# Side-chain preferences at a bacterial nucleotidyltransferase surface

A binder at this site must cover exposed leucines and isoleucines while accommodating the charged side chains and backbone groups among them. Burying hydrocarbon is generally favorable, but stripping water from a polar group is costly unless a new partner replaces it. The target is a bacterial polymerase beta nucleotidyltransferase domain-containing protein, possibly represented here by a single domain.

Target sequence: MNGELKPEYRRRIIEILTANPKVERVVLFGSRARGEARPASDVDLALYGKDLTLADLARFQAELEETDIPQRIDLILADAIDNLSLRNQIETEGIEWFRRRREEAVP

Starting 69-residue minibinder: MDREELRRAAERLLEEIRQYLRQREDSNPTAHFFAQQLEKLLRGEDGGEEYYAEVAAVIAVVRRFLRQQ

A model of the two together, with the target as the first chain:
């Protein structure tokens, strides 16, 4: 561990988010993805999933608030981003924490 | 909460987020994302229950975000 984010926190975050089957990918971006984070820095996550809603995001926030994770976790819906510059930033610098695998992807 | 109150709350939150962004000058992608979502919702008149459920959800998310600032 280099002191970025405890693996147990990352694992717990992924468990909460991916319990919802609409979540297809979870991508870390921002200062932690750029290697510029301090231990107290926020955790910026982009959630991919075309069926995800802001109600889902609100539910994720409430669940994350119930954890003992001290860092602030900021969530955005990647498929709802209108700003192409932000979308490209996430695609360029983002670090994928999770990608859902589909066993019936191609016949 | 009635639909008119939801729209007014969203308008107030959008102004608060804009003030937050002006005062910091540094980029905050989450605040920009929320401002965009509020702007889209306030510009739209696509009534119905799903629309107002989304308005209520974004209000809850944004209030939590601003409280932690």
């Amino acid at each position: 561990m280099n002191g970025e984010l405890k693996p147990e926190y990352r694992r717990r975050i992924i468990e909460i988010l991916t319990a919802n089957p609409k979540v297809e990918r979870v991508v870390l971006f921002g200062s932690r993805a750029r290697g510029e984070a301090r231990p107290a820095s926020d955790v910026d996550l982009a959630l991919y999933g075309k069926d995800l809603t802001l109600a889902d995001l609100a539910r994720f926030q409430a669940e994350l608030e119930e954890t003992d994770i001290p860092q602030r976790i900021d969530l955005i819906l990647a498929d709802a981003i209108d700003n192409l510059s932000l979308r490209n930033q996430i695609e360029t610098e983002g670090i994928e924490w999770f990608r859902r695998r589909r066993e019936e992807a191609v016949p | 909460m009635d639909r008119e109150e939801l729209r007014r709350a969203a308008e107030r939150l959008l102004e608060e987020i804009r003030q937050y962004l002006r005062q910091r000058e540094d980029s905050n992608p989450t605040a920009h994302f929320f401002a965009q979502q509020l702007e889209k919702l306030l510009r739209g008149e696509d009534g119905g229950e799903e629309y107002y459920a989304e308005v209520a959800a974004v209000i809850a998310v944004v209030r939590r975000f601003l409280r932690q600032q």

The structures and effects described here are computed, not measured, and rest on a model's assessment of each interface. The binder meets the target through its helices 2 and 3. Each step makes one or two swaps in the working design, the best so far, and is compared with it.

## The middle of helix 2

Step 1 combines Q19->E and Q36->E, and the predicted effect is positive. Position 19, in helix 1, has no lasting target contact with either residue. In helix 2, Q36 only grazes target D82 and N83, whereas E36 hydrogen-bonds to the backbone of both and packs against N83. Binder Q68 also gains a backbone hydrogen bond to target R72. A carboxylate suits exposed backbone NH groups, making E36 the likelier contributor, although the swaps are not separated. Both enter the working design.

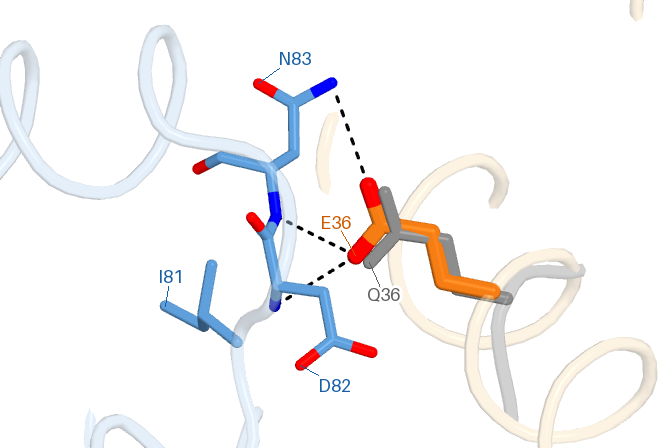
Q36->E beside target I81, D82 and N83, with the old side chain gray, the new one orange and target residues blue. These views use one predicted model apiece and draw its polar contacts as dashes; the discussion ignores those that don't recur across predictions.

Step 2, F33->V, makes the modelled interaction much weaker. The phenyl ring lies against target I76, L77, A80 and I81, while valine reaches only I76. Binder Q37 and K40 also lose their hydrogen bonds to the target A80 backbone. Valine appears too small for this hydrophobic patch, and F33 stays.

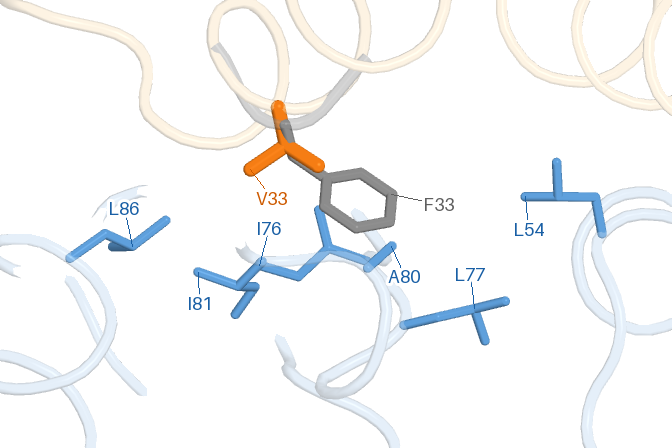
F33->V with target L54, I76, L77, A80, I81 and L86.

In step 3, F33->Y underperforms in silico. Tyrosine retains the packing on target I76, L77 and I81 and hydrogen-bonds to the L77 backbone, but loses A80. The new bond may not repay the cost of placing a hydroxyl among nonpolar groups, and the swap is dropped.

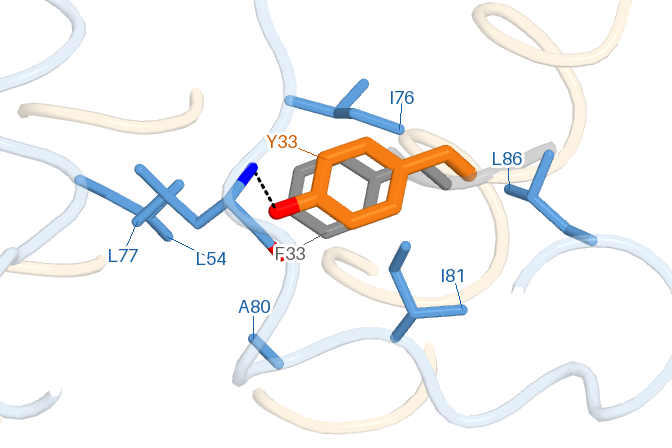
F33->Y with target L54, I76, L77, A80, I81 and L86.

## Along helix 3

Step 4, Q68->S, leaves the modelled interaction essentially unchanged. Serine gives up the hydrogen bond to target E65 but preserves the packing and backbone hydrogen bond with target R72. The E65 bond thus seems dispensable. With nothing gained, Q68 remains.

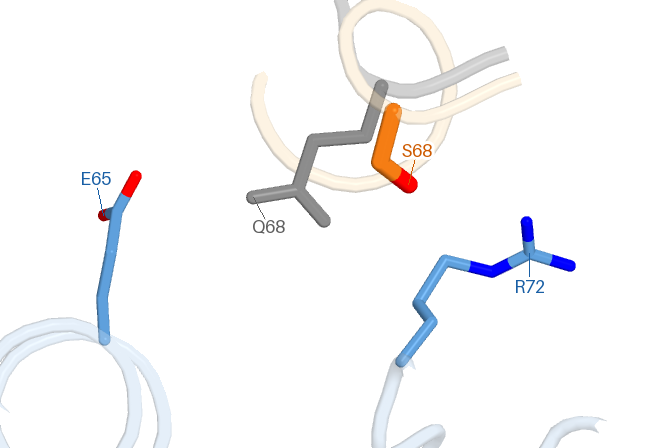
Q68->S near target E65 and R72.

Step 5, A57->F, is expected to reduce affinity sharply. Alanine sits against target L54 and A55, whereas phenylalanine contacts A55 and A58 and leaves L54. The helices probably approach too closely here to admit a ring, so alanine is kept.

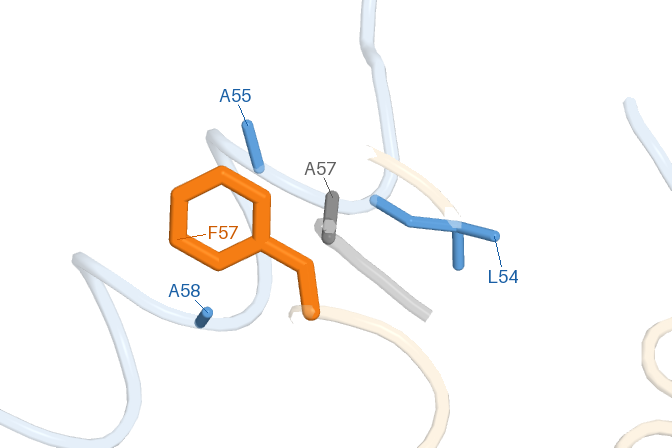
A57->F against target L54, A55 and A58.

## The loop and strand facing helix 2

For step 6, E36->V, the predicted effect is negative. Valine cannot reproduce glutamate's hydrogen bonds to the backbone of target D82 and N83, and merely brushes D82. Binder K40 also loses its bond to target A80. This loop seems to call for a longer, polar partner, and E36 stays.

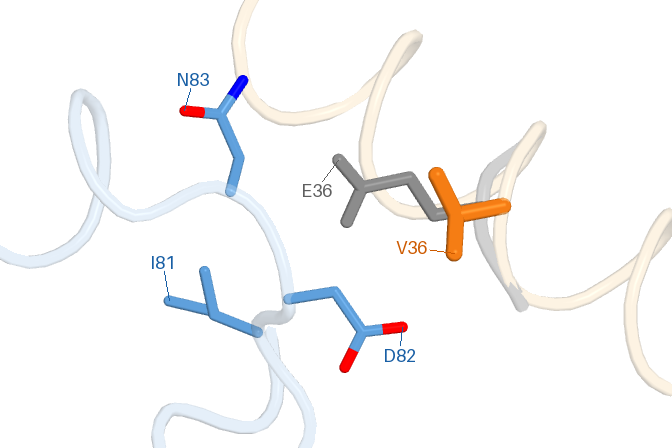
E36->V beside target I81, D82 and N83.

With Q37->E in step 7, the modelled interaction gets weaker. Glutamine hydrogen-bonds to the target A80 backbone, while glutamate hardly meets A80 or L54. A likely explanation is that the amide donates to a backbone carbonyl, which a carboxylate cannot do. The swap is discarded.

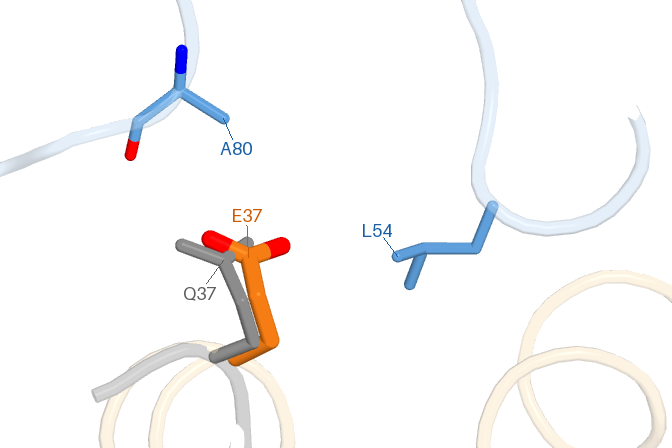
Q37->E near target L54 and A80.

Step 8, T30->V, outperforms the working design in silico. Both residues pack on D74 and I76 of a target strand, so the contacts alone do not explain the difference. Valine has nearly threonine's shape, with a methyl replacing the hydroxyl, and may be easier to bury beside isoleucine. V30 is carried forward.

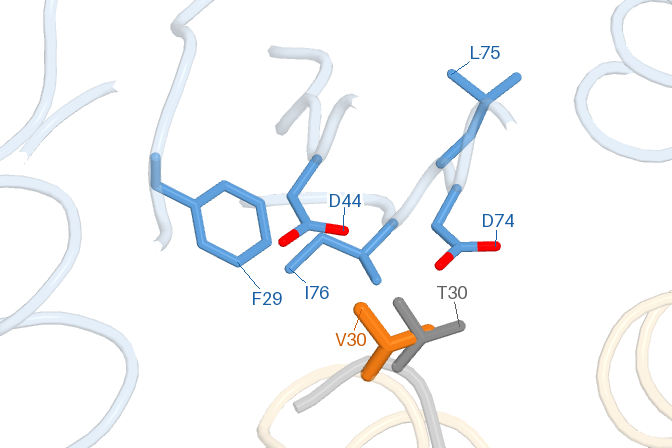
T30->V with target F29, D44, D74, L75 and I76.

## Helix 3 and the ends of helix 2

Step 9 pairs V61->Y with R64->F, and the predicted effect is strongly negative. In helix 3, valine packs on target L57 and A58. Tyrosine keeps L57, trades A58 for target Q61 and hydrogen-bonds to the L75 backbone. F64 still packs on target Q61 and E65 but cannot form arginine's salt bridge with E65. Crowding, the lost charge pair or both could be responsible, and neither swap is kept.

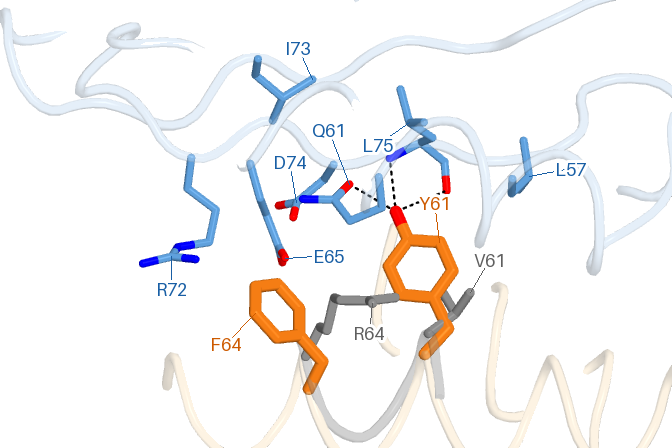
V61->Y and R64->F with target L57, Q61, E65, R72, D74 and L75.

Step 10, P29->Y with V61->T, underperforms by a wide margin in silico. On helix 2, proline rests against target F29 and L86. Tyrosine keeps L86 but leaves F29, instead packing on and hydrogen-bonding to target Q89. T61 makes only glancing contact with target L57 and A58, where valine packs. Either loss of nonpolar contact could matter, and the pair is set aside.

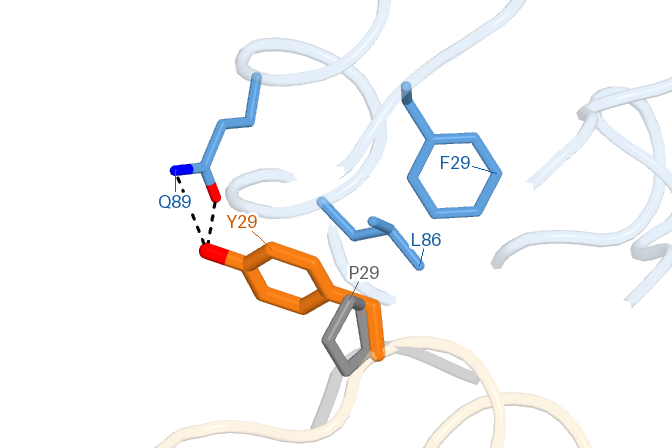
P29->Y near target F29, L86 and Q89.

Step 11, P29->K, has a roughly neutral predicted effect. Lysine maintains proline's packing on target F29 and L86, adds Q89 and forms a salt bridge with E93. It also approaches the positively charged target R34, which may cancel the benefit. The working design retains P29.

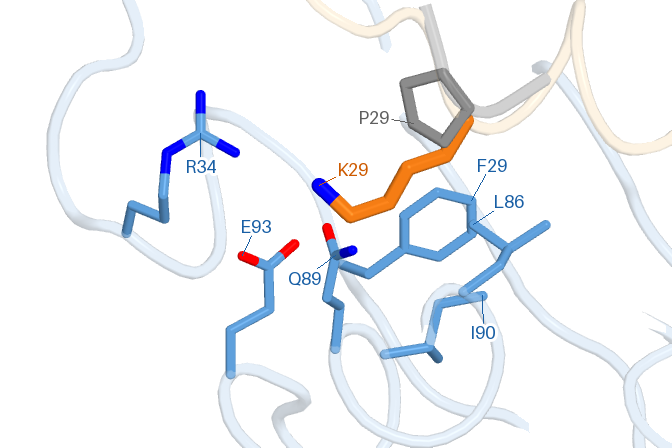
P29->K among target F29, R34, L86, Q89 and E93.

Step 12 introduces K40->H and F65->H, which together are expected to reduce affinity greatly. On helix 2, lysine forms a salt bridge with target D82 and a hydrogen bond to the A80 backbone, whereas H40 holds no persistent contact. On helix 3, F65 packs on target D74 and makes a backbone hydrogen bond to R72, both replaced in H65 by a hydrogen bond to D74. Losing the lysine contacts is a plausible cause, but the swaps are not tested apart. Both are dropped.

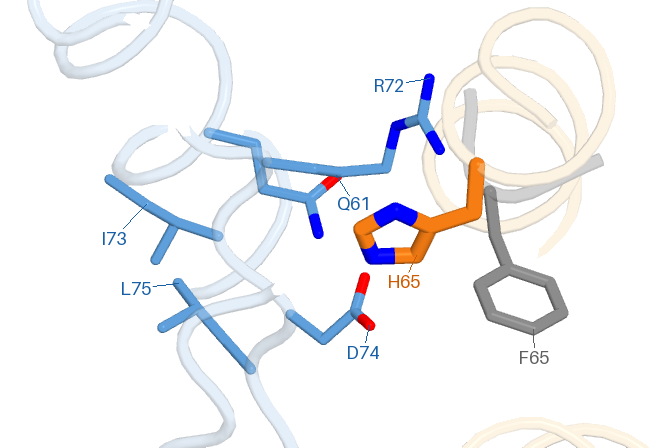
F65->H with target Q61, R72, I73, D74 and L75.

## The surface around target L54

In step 13, Q37->N makes the modelled interaction far weaker. Like glutamine in the current working design, asparagine packs on target L54 and hydrogen-bonds to the A80 backbone. Elsewhere, binder F33 shifts from target I81 toward L54, binder K40 loses its A80 bond, and binder A57 leaves L54. The shorter amide may hold its bond only by displacing its neighbors, so Q37 stays.

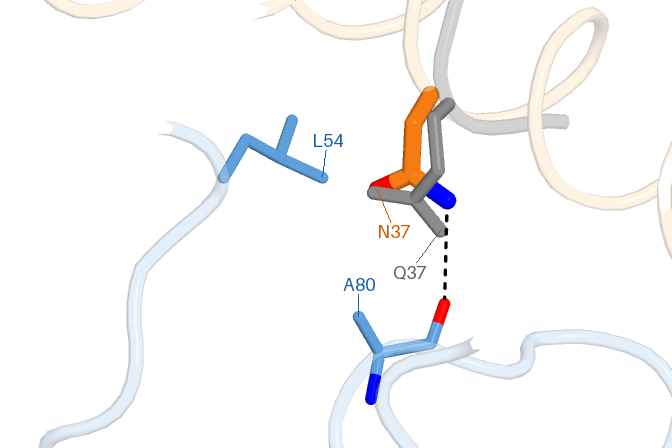
Q37->N near target L54 and A80.

The predicted effect of step 14, F33->L, is also strongly negative. Phenylalanine covers target I76, L77, A80 and I81, but the leucine variant cannot be placed reliably, so its contacts are unknown. Together with the valine and tyrosine results, this suggests that the patch favors a broad, flat, wholly nonpolar side chain. F33 is retained.

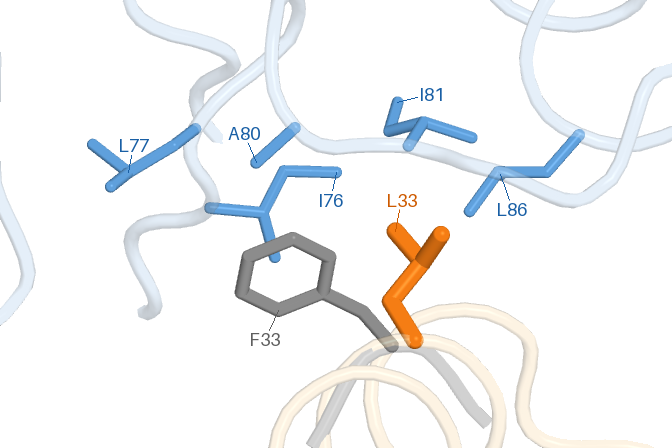
F33->L, laid onto the earlier design's pose, with target I76, L77, A80, I81 and L86.

Step 15, V61->L, is expected to enhance affinity. Leucine keeps valine's contacts with target L57 and A58 and extends to L54. Binder F33 moves from target A80 to L54, and binder E54 gains target T53, although binder F65 leaves target D74. The extra carbon probably fills space between the helices, and leucine also favors helical structure more than valine does. L61 joins the working design.

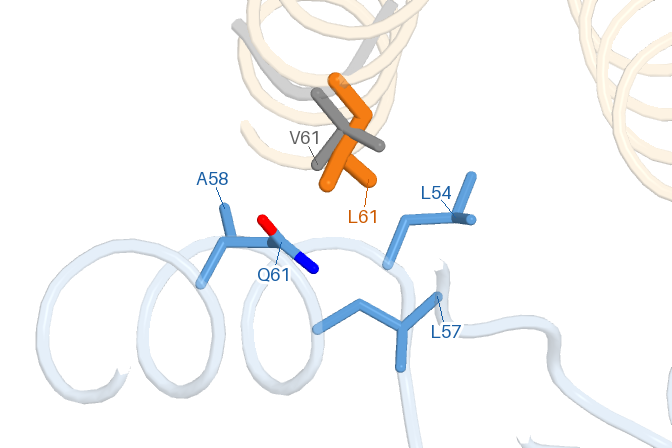
V61->L against target L54, L57, A58 and Q61.

Step 16, L61->Y, underperforms severely in silico. Tyrosine keeps target L57 but abandons L54 and A58, reaching instead to target Q61 and L75 and hydrogen-bonding to both. Binder A57 loses target L54, as it does in step 9. The ring seems to disturb the close packing more than its hydrogen bonds can offset, and leucine stays.

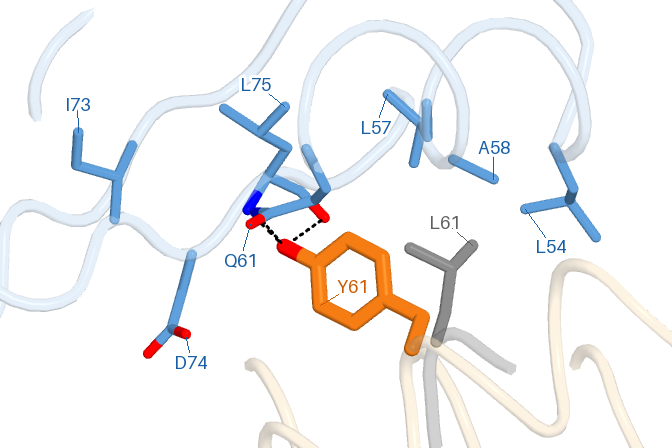
L61->Y with target L54, L57, A58, Q61, D74 and L75.

## What the target wants from a binder

The best design overall is that of step 15, carrying Q19->E, T30->V, Q36->E and V61->L. Its interface is modelled with confidence, and it far outperforms the starting design in silico.

Final sequence: MDREELRRAAERLLEEIREYLRQREDSNPVAHFFAEQLEKLLRGEDGGEEYYAEVAAVIALVRRFLRQQ

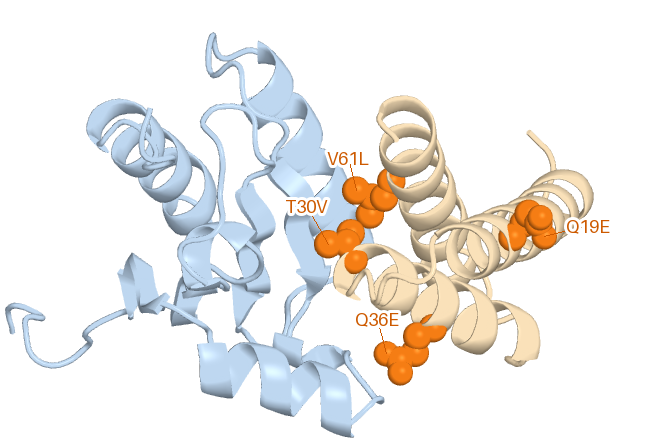
The final complex, with the target pale blue, the binder pale orange and side chains that differ from the start as orange spheres.

The predictions favor a closely fitted nonpolar center over target L54, L57, I76, L77 and I81. On the binder, this means phenylalanine at 33, valine at 30, leucine at 61 and a small residue such as alanine at 57.

Along the target's A80–N83 stretch, they favor polar side chains with suitable reach: glutamate at binder position 36 and glutamine at 37. Binder K40 and R64 pair with target D82 and E65 and appear worth keeping, though each is changed only alongside another swap. Binder positions 29 and 68 tolerate lysine and serine, respectively.

The predictions disfavor aromatic bulk at binder positions 57 and 61, smaller or hydroxylated residues at 33, valine at 36, and an acidic or shortened side chain at 37. An added hydrogen bond does not appear to compensate for disrupted nonpolar packing on this surface.